# A helical minibinder against a ParB/Sulfiredoxin domain

A proline on a loop of the target sat at the heart of this site, offering its nonpolar ring between charged neighbors. The target was a bacterial ParB/Sulfiredoxin domain-containing protein, and its partner was a 77-residue minibinder. Every structure and binding outcome here was a prediction from modeled complexes, not a measurement.

Target sequence: MLKLIEITKIRPNNWFINREKLDKVRKALERGTELPPVLVTEIDAELALIDGHSRAFAAFERGETHVLAEILDIDKIEGSRALYEHIHREGSNIGVNTIADLASRIVEPDEHRRLWIGYCESWLDENEREQLRASEKARNTS

Starting binder: QRRRRFYEERAAAMIQRQYRLFKKLGKSDADFKAYLDILGFDPKYVRFDDPDRLRIDFGRAISSSKDFEDYFFSLQN

Predicted structure:
């Protein structure tokens, strides 16, 4: 479902912006390039931005109030639902609640890989280990 | 990369969804190519000969750009 959504109502689900990608988005918007809608889903009755953080931020910094979004059920989005939900819930603890909060989190590509991708990979690794421990405990207690 | 196939499948599904929607909105392939450049895809490894489906050689597209690797992994978020 496509909707124009107020940028202020979208919660980030990525805590960093790759500066080089942002610069490419900025140039595309200056040239009048039509970019795809951002992708959002609902988590805990709030809108979470799954894809398009650089597009949403670039629109925000240009003074736009709305972004065109495709809204999908989280069960139809490829990826780890557990990771999306964790990131959504953890954002308030680290002060990342709005697209505007990303203004202080624009980083170089190698920093984005280390800080964000490394974080997500580490979390996924730990989550997998917890699932294995829970599975082993369930067998031993039944 | 331990999860490379998972990320490739995710990226492919999301990009295909975006392309189908983009074409439904009557937008140009040239603008979608600009979007793919932002994502870090070398257009040499993306085929536009089917209006309903992109063909993407992720194995070569990933190895052709450091920027693609960074964006590719950020797509899971």
């Amino acid at each position: 479902m496509l909707k124009l959504i107020e940028i202020t109502k979208i919660r980030p689900n990525n805590w960093f912006i790759n500066r080089e990608k942002l610069d490419k988005v900025r140039k595309a918007l200056e040239r009048g390039t039509e970019l795809p809608p951002v992708l959002v889903t609902e988590i805990d009755a709030e809108l979470a931005l799954i894809d398009g953080h650089s597009r949403a931020f670039a629109a925000f910094e240009r003074g736009e109030t709305h972004v065109l979004a495709e809204i999908l059920d989280i069960d139809k989005i490829e990826g780890s639902r557990a990771l999306y939900e964790h990131i959504h819930r953890e954002g308030s603890n680290i002060g990342v609640n709005t697209i505007a909060d990303l203004a202080s989190r624009i980083v170089e590509p190698d920093e984005h890989r280390r800080l964000w991708i490394g974080y997500c990979e580490s979390w996924l690794d730990e989550n997998e280990r917890e699932q294995l421990r829970a599975s082993e405990k369930a067998r031993n207690t039944s | 990369q331990r999860r490379r196939r998972f990320y490739e499948e995710r990226a492919a599904a999301m990009i295909q969804r975006q392309y189908r929607l983009f074409k439904k909105l009557g937008k140009s392939d040239a603008d979608f190519k600009a979007y793919l450049d932002i994502l870090g895809f070398d257009p040499k490894y993306v085929r536009f000969d089917d209006p309903d489906r992109l063909r993407i050689d992720f194995g070569r597209a990933i190895s052709s750009s450091k920027d693609f690797e960074d964006y590719f992994f950020s797509l899971q978020n």

That proline was the target's Pro36, and the binder's Gln18, Phe22, Phe32 and Tyr35 gathered around it. Each variant made one or more swaps in the binder and was compared with the baseline, the best design up to that point.

## Glutamine 18 to valine, glutamine 76 to lysine

The calculation disfavored this pair. In helix 1, Val18 still touched the target's Pro36 but could not make glutamine's hydrogen bond to the Pro37 backbone. In helix 4, Lys76 reached the target's Leu124, while helix 1 lost bonds to the target's Glu121 and Asp125. Neither swap could be blamed alone.

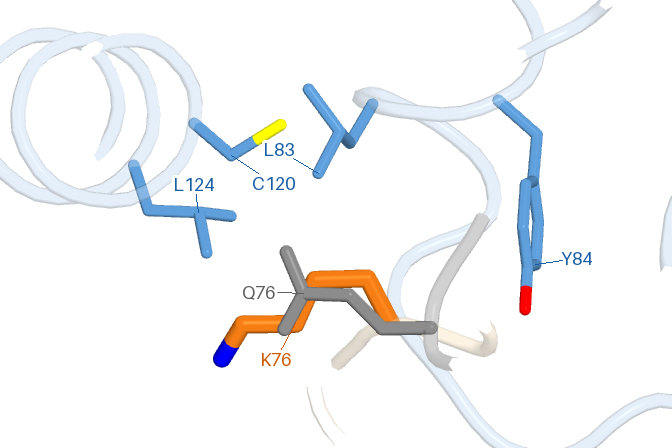
Glutamine 76 to lysine near the target's Leu83, Tyr84, Cys120 and Leu124, with the old side chain gray, the new one orange and target residues blue. Dashes in these pictures mark polar contacts in a single prediction; a bond that most other predictions lack is treated as absent in the text.

## Arginine 17 to asparagine

This swap was predicted to impair binding. Arginine had stretched from helix 1 to lie against the target's Glu70 and Leu72. Asparagine made no lasting contact, probably because it was too short to cross the gap.

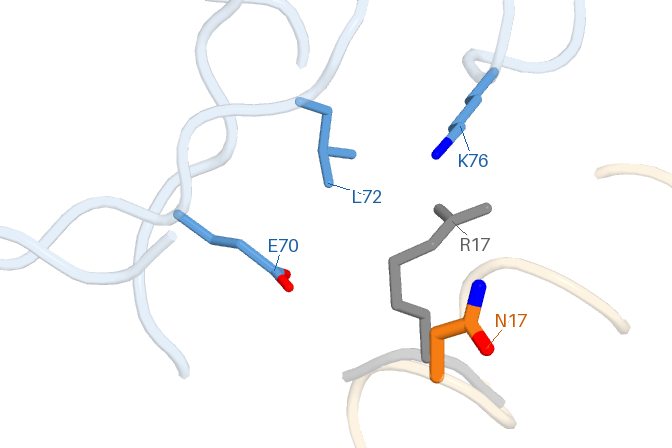
Arginine 17 to asparagine, with the target's Glu70, Leu72 and Lys76.

## Leucine 25 to isoleucine

The predicted effect was strongly negative. Leu25, in helix 1, had rested against the target's Leu2, which isoleucine only grazed. The two side chains are isomers, so shape was the likely issue: isoleucine branches closer to the backbone.

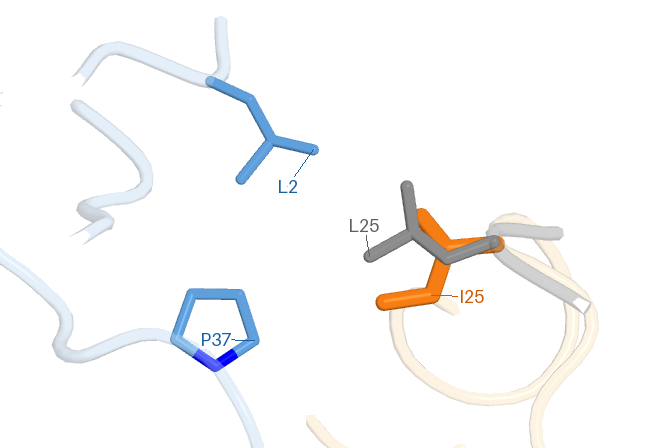
Leucine 25 to isoleucine, with the target's Leu2 and Pro37.

## Glutamine 76 to asparagine

This variant was computed to be neutral. Glutamine had only brushed the target's Tyr84, whereas Asn76 formed a backbone hydrogen bond with the target's His53. The new bond brought no evident advantage, and the baseline stayed.

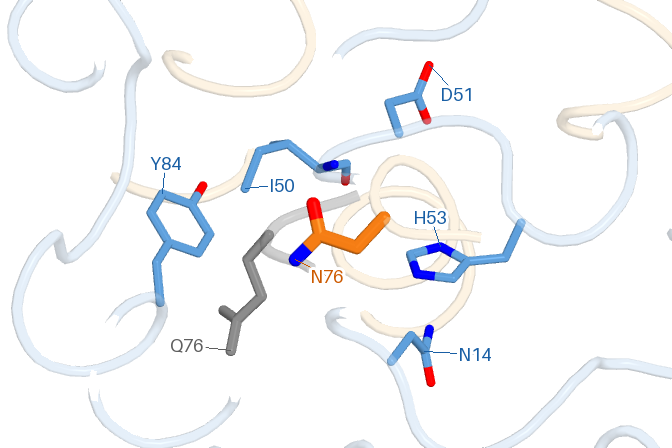
Glutamine 76 to asparagine, with the old binder overlaid on the new pose, near the target's Asn14, Ile50, Asp51, His53 and Tyr84.

## Aspartate 37 to threonine

The swap was predicted to be harmless, but it was not kept. Both side chains, in helix 2, only skimmed the target's Lys24, so the negative charge apparently mattered little in this design.

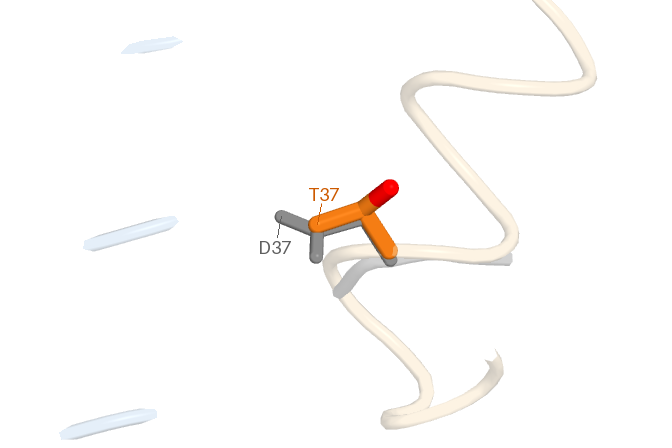
Aspartate 37 to threonine, with no target residue close enough to be drawn.

## Glutamine 18 to histidine, phenylalanine 22 to threonine, asparagine 77 to glycine

Together these were computed to be unfavorable. His18 turned to the target's Leu39 and Asp51, and the terminal Gly77 bonded backbone to backbone with the target's His53. But Phe22 had covered the target's Glu34, Leu35 and Pro36, and threonine held none of them. Losing that ring was a plausible cost, although the whole binder also shifted.

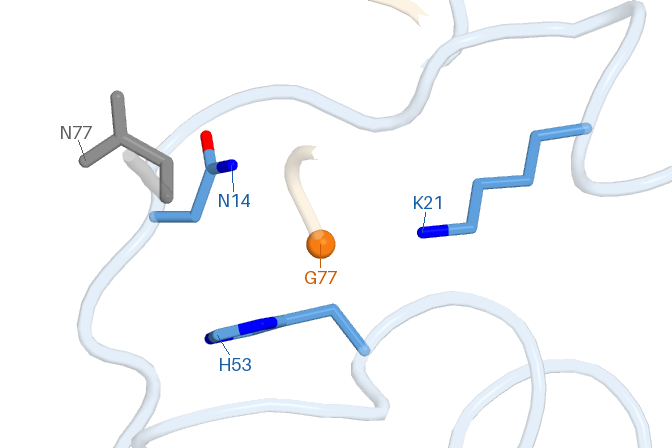
Asparagine 77 to glycine, with the old binder overlaid on the new pose, near the target's Asn14, Lys21 and His53.

## Leucine 39 to tyrosine

The calculation disfavored tyrosine here. In helix 2, leucine had hardly reached the target's Lys21; tyrosine leaned on it and hydrogen-bonded to the target's Asp51 and Arg55. Helix 1, however, lost contact with the target's Asp51 and Gly79, so the local gain may have been paid for elsewhere.

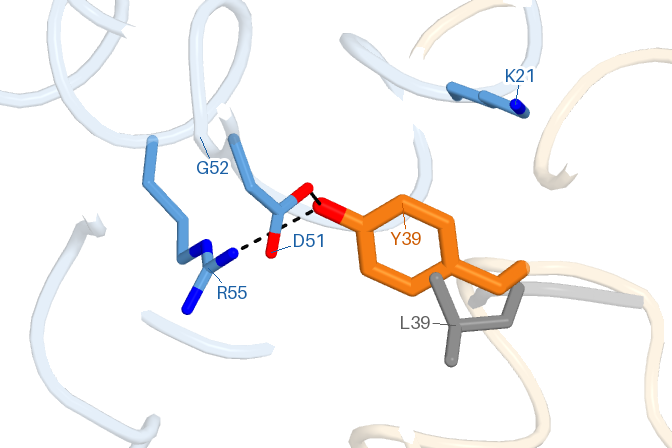
Leucine 39 to tyrosine, with the target's Lys21, Asp51, Gly52 and Arg55.

## Arginine 2 to lysine, alanine 34 to glycine, leucine 39 to lysine

This combination was predicted to be harmful. Lys39 formed a salt bridge with the target's Asp51, though close to the positive Arg55. Lys2 lost arginine's bridge to the target's Asp125, and Gly34 gave up a faint contact with the target's Thr33. Glycine also tends to destabilize helices, but no single cause was isolated.

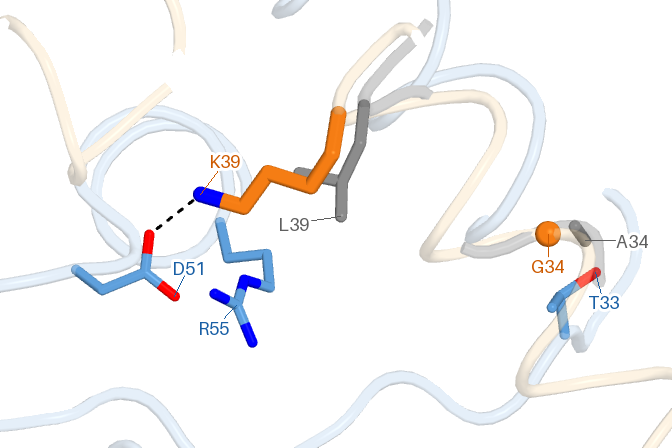
Leucine 39 to lysine and alanine 34 to glycine, with the target's Thr33, Asp51 and Arg55.

## Isoleucine 38 to valine

The predicted effect was negative. From helix 2, Ile38 had fitted against the target's Lys24, Val25 and Leu35. Valine, one carbon smaller, no longer reached Leu35 and probably left this nonpolar patch underfilled.

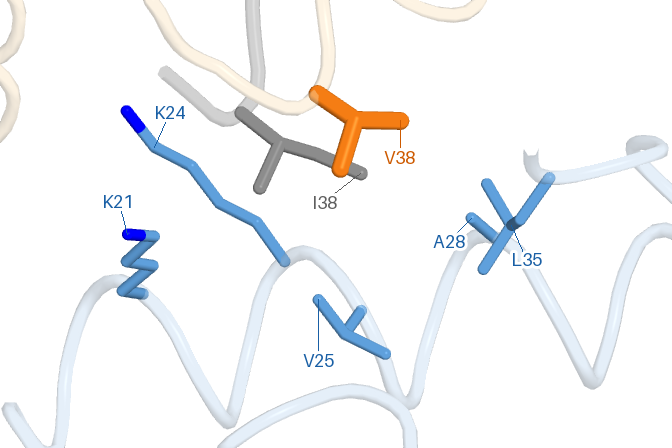
Isoleucine 38 to valine, with the target's Lys21, Lys24, Val25, Ala28 and Leu35.

## Aspartate 70 to glutamate, leucine 75 to methionine

Predicted binding was essentially unchanged. In helix 4, Glu70 traded a salt bridge with the target's Arg113 for contacts with Asn18, Lys21 and Ile117. Met75 settled against the target's Asp51, while helix 1 lost bridges to the target's Glu121 and Asp125. Gains and losses seemed to cancel, and the baseline stood.

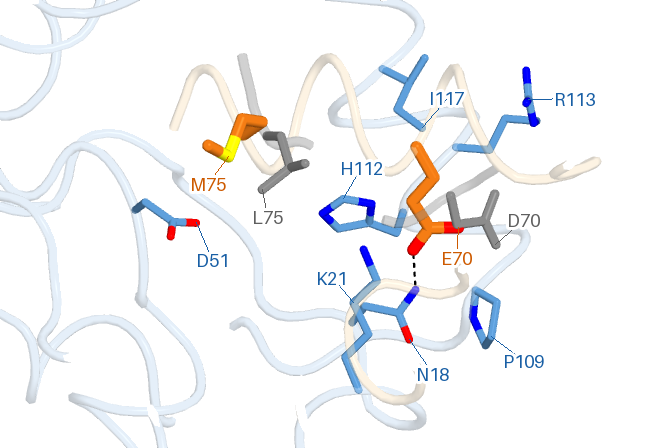
Aspartate 70 to glutamate and leucine 75 to methionine, with the target's Asn18, Lys21, Asp51, Arg113 and Ile117.

## Isoleucine 38 to methionine

This swap was computed to be highly unfavorable. Methionine kept the target's Leu35 but let go of Lys24 and Val25. Valine and methionine each covered only part of the patch, suggesting that it needed both the length and the branching of isoleucine.

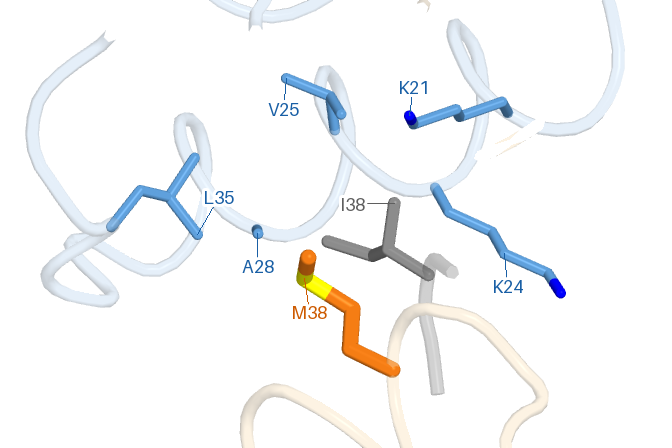
Isoleucine 38 to methionine, with the target's Lys21, Lys24, Val25, Ala28 and Leu35.

## Methionine 14 to arginine

The calculation favored this swap, and it became the baseline. In helix 1, methionine had simply lain against the target's Asp51. Arginine formed a salt bridge with the target's Glu78 and hydrogen-bonded to its backbone and to Tyr84. The binder's Arg17 also gained bridges to the target's Glu70 and Glu78. A long, positive hydrogen-bond donor apparently suited this acidic region, despite bridges lost near the binder's N-terminus.

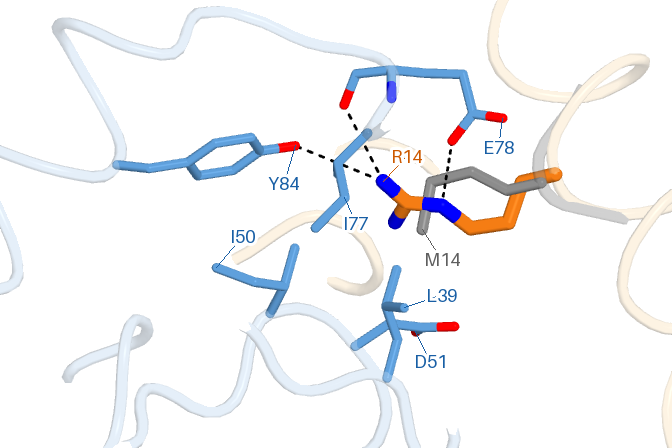
Methionine 14 to arginine, with the target's Leu39, Ile50, Asp51, Ile77, Glu78 and Tyr84.

## Leucine 39 to lysine, isoleucine 56 to lysine

This pair was predicted to improve binding and joined Arg14 in the baseline. Lys39 again bridged to the target's Asp51 near Arg55, while position 56, in helix 3, stayed off the interface. The bridge was an appealing explanation, but Lys39 had also appeared in a disfavored variant, so its value could have depended on the accompanying swaps.

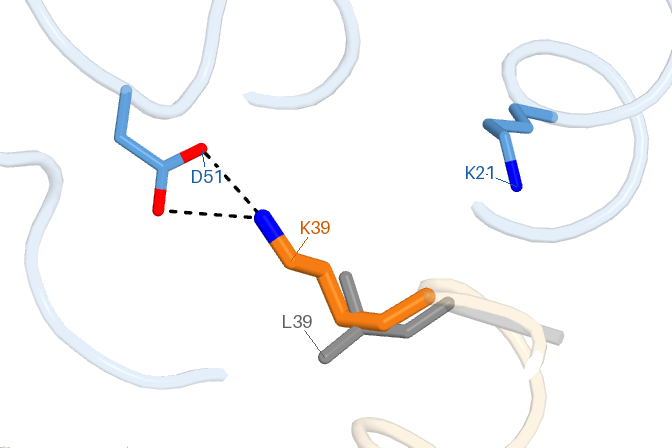
Leucine 39 to lysine, with the target's Lys21 and Asp51.

## Phenylalanine 32 to serine, aspartate 37 to asparagine

The predicted effect was severely negative, and the binder could no longer be placed reliably. In helix 2, Phe32 had pressed against the target's Pro36, and Asp37 had made a backbone hydrogen bond with the target's Lys24. Since threonine had been tolerated at 37, the missing aromatic ring was the likelier cause, though it was not tested alone.

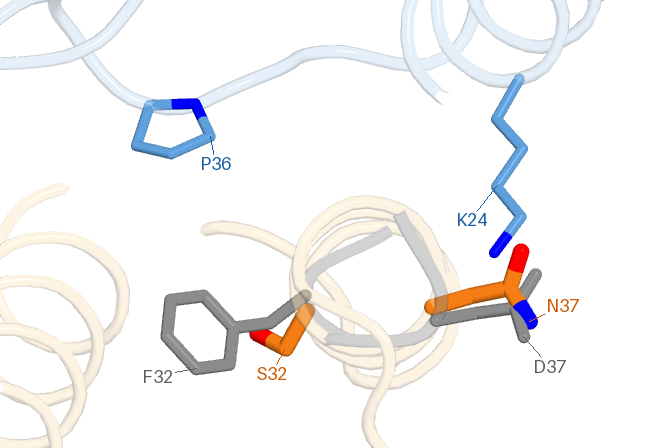
Aspartate 37 to asparagine and phenylalanine 32 to serine, with the target's Lys24 and Pro36.

## Aspartate 67 to asparagine, aspartate 70 to glutamate, glutamine 76 to asparagine

These swaps were computed to make little difference and were not kept. Loop position 67 had no stable contact either way. Glu70 moved its salt bridge from the target's Arg113 to Lys21, and Asn76 left the target's Gly79 for glancing contacts. This end of the binder again seemed to tolerate conservative changes.

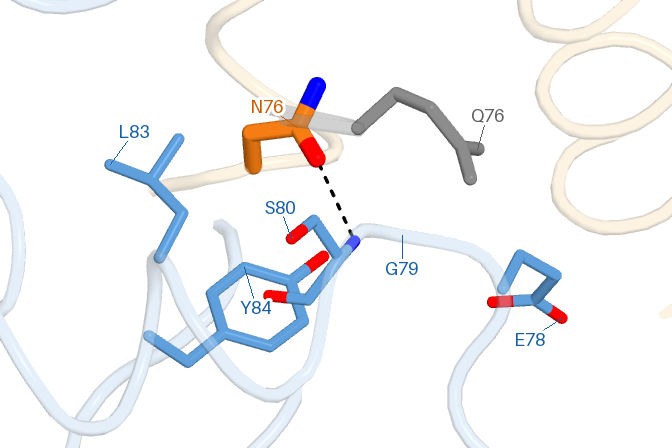
Glutamine 76 to asparagine, with the target's Glu78, Gly79, Ser80, Leu83 and Tyr84.

## Alanine 12 to isoleucine, alanine 13 to arginine, leucine 21 to isoleucine

This helix 1 trio was predicted to be helpful and was carried forward. Ile12 stayed clear of the target, Arg13 only brushed the target's Glu78, and Ile21 kept leucine's contacts with the target's Leu2, Pro37 and Glu70. The swapped residues' own contacts did not explain the gain, although the binder's Arg14 added a bridge to the target's Asp51, and Arg2 one to Glu128.

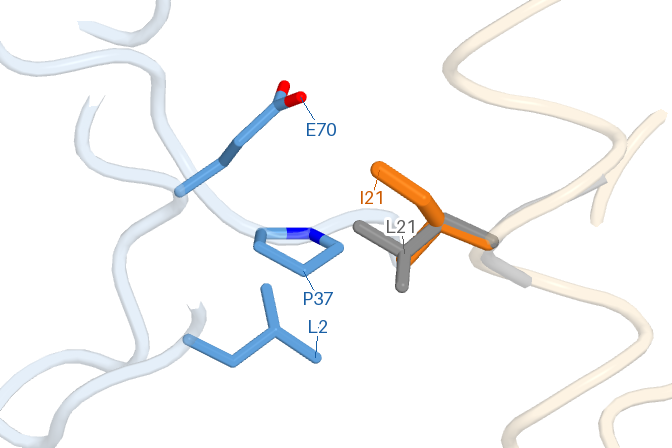
Leucine 21 to isoleucine, with the target's Leu2, Pro37 and Glu70.

## What the target wanted

That last variant was the best overall, with a confidently modeled interface and predicted binding far better than at the start. It carried Ile12, Arg13, Arg14, Ile21, Lys39 and Lys56.

Final binder: QRRRRFYEERAIRRIQRQYRIFKKLGKSDADFKAYLDIKGFDPKYVRFDDPDRLRKDFGRAISSSKDFEDYFFSLQN

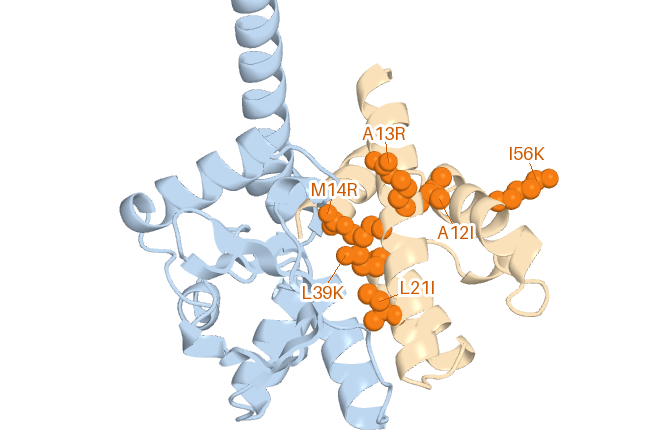
The final complex, with the target pale blue, the binder pale orange and side chains that differ from the start as orange spheres.

The predictions favored a closely fitted nonpolar center. The binder's aromatic Phe22, Phe32 and Tyr35 surrounded the target's Pro36. Leu25 and Ile21 met the target's Leu2 and Pro37, and Ile38 spanned the target's Lys24, Val25 and Leu35.

Beside that center, they favored long positive side chains: Arg14 and Arg17 facing the target's Asp51, Glu70 and Glu78 and, less certainly, Lys39 facing Asp51. Binder positions 37, 70 and 76 appeared more forgiving.

The calculations argued against shortening Arg17, adding tyrosine at 39, reshaping Leu25 or Ile38 even conservatively and, on evidence from combined swaps, replacing Phe22 or Phe32 with small polar residues.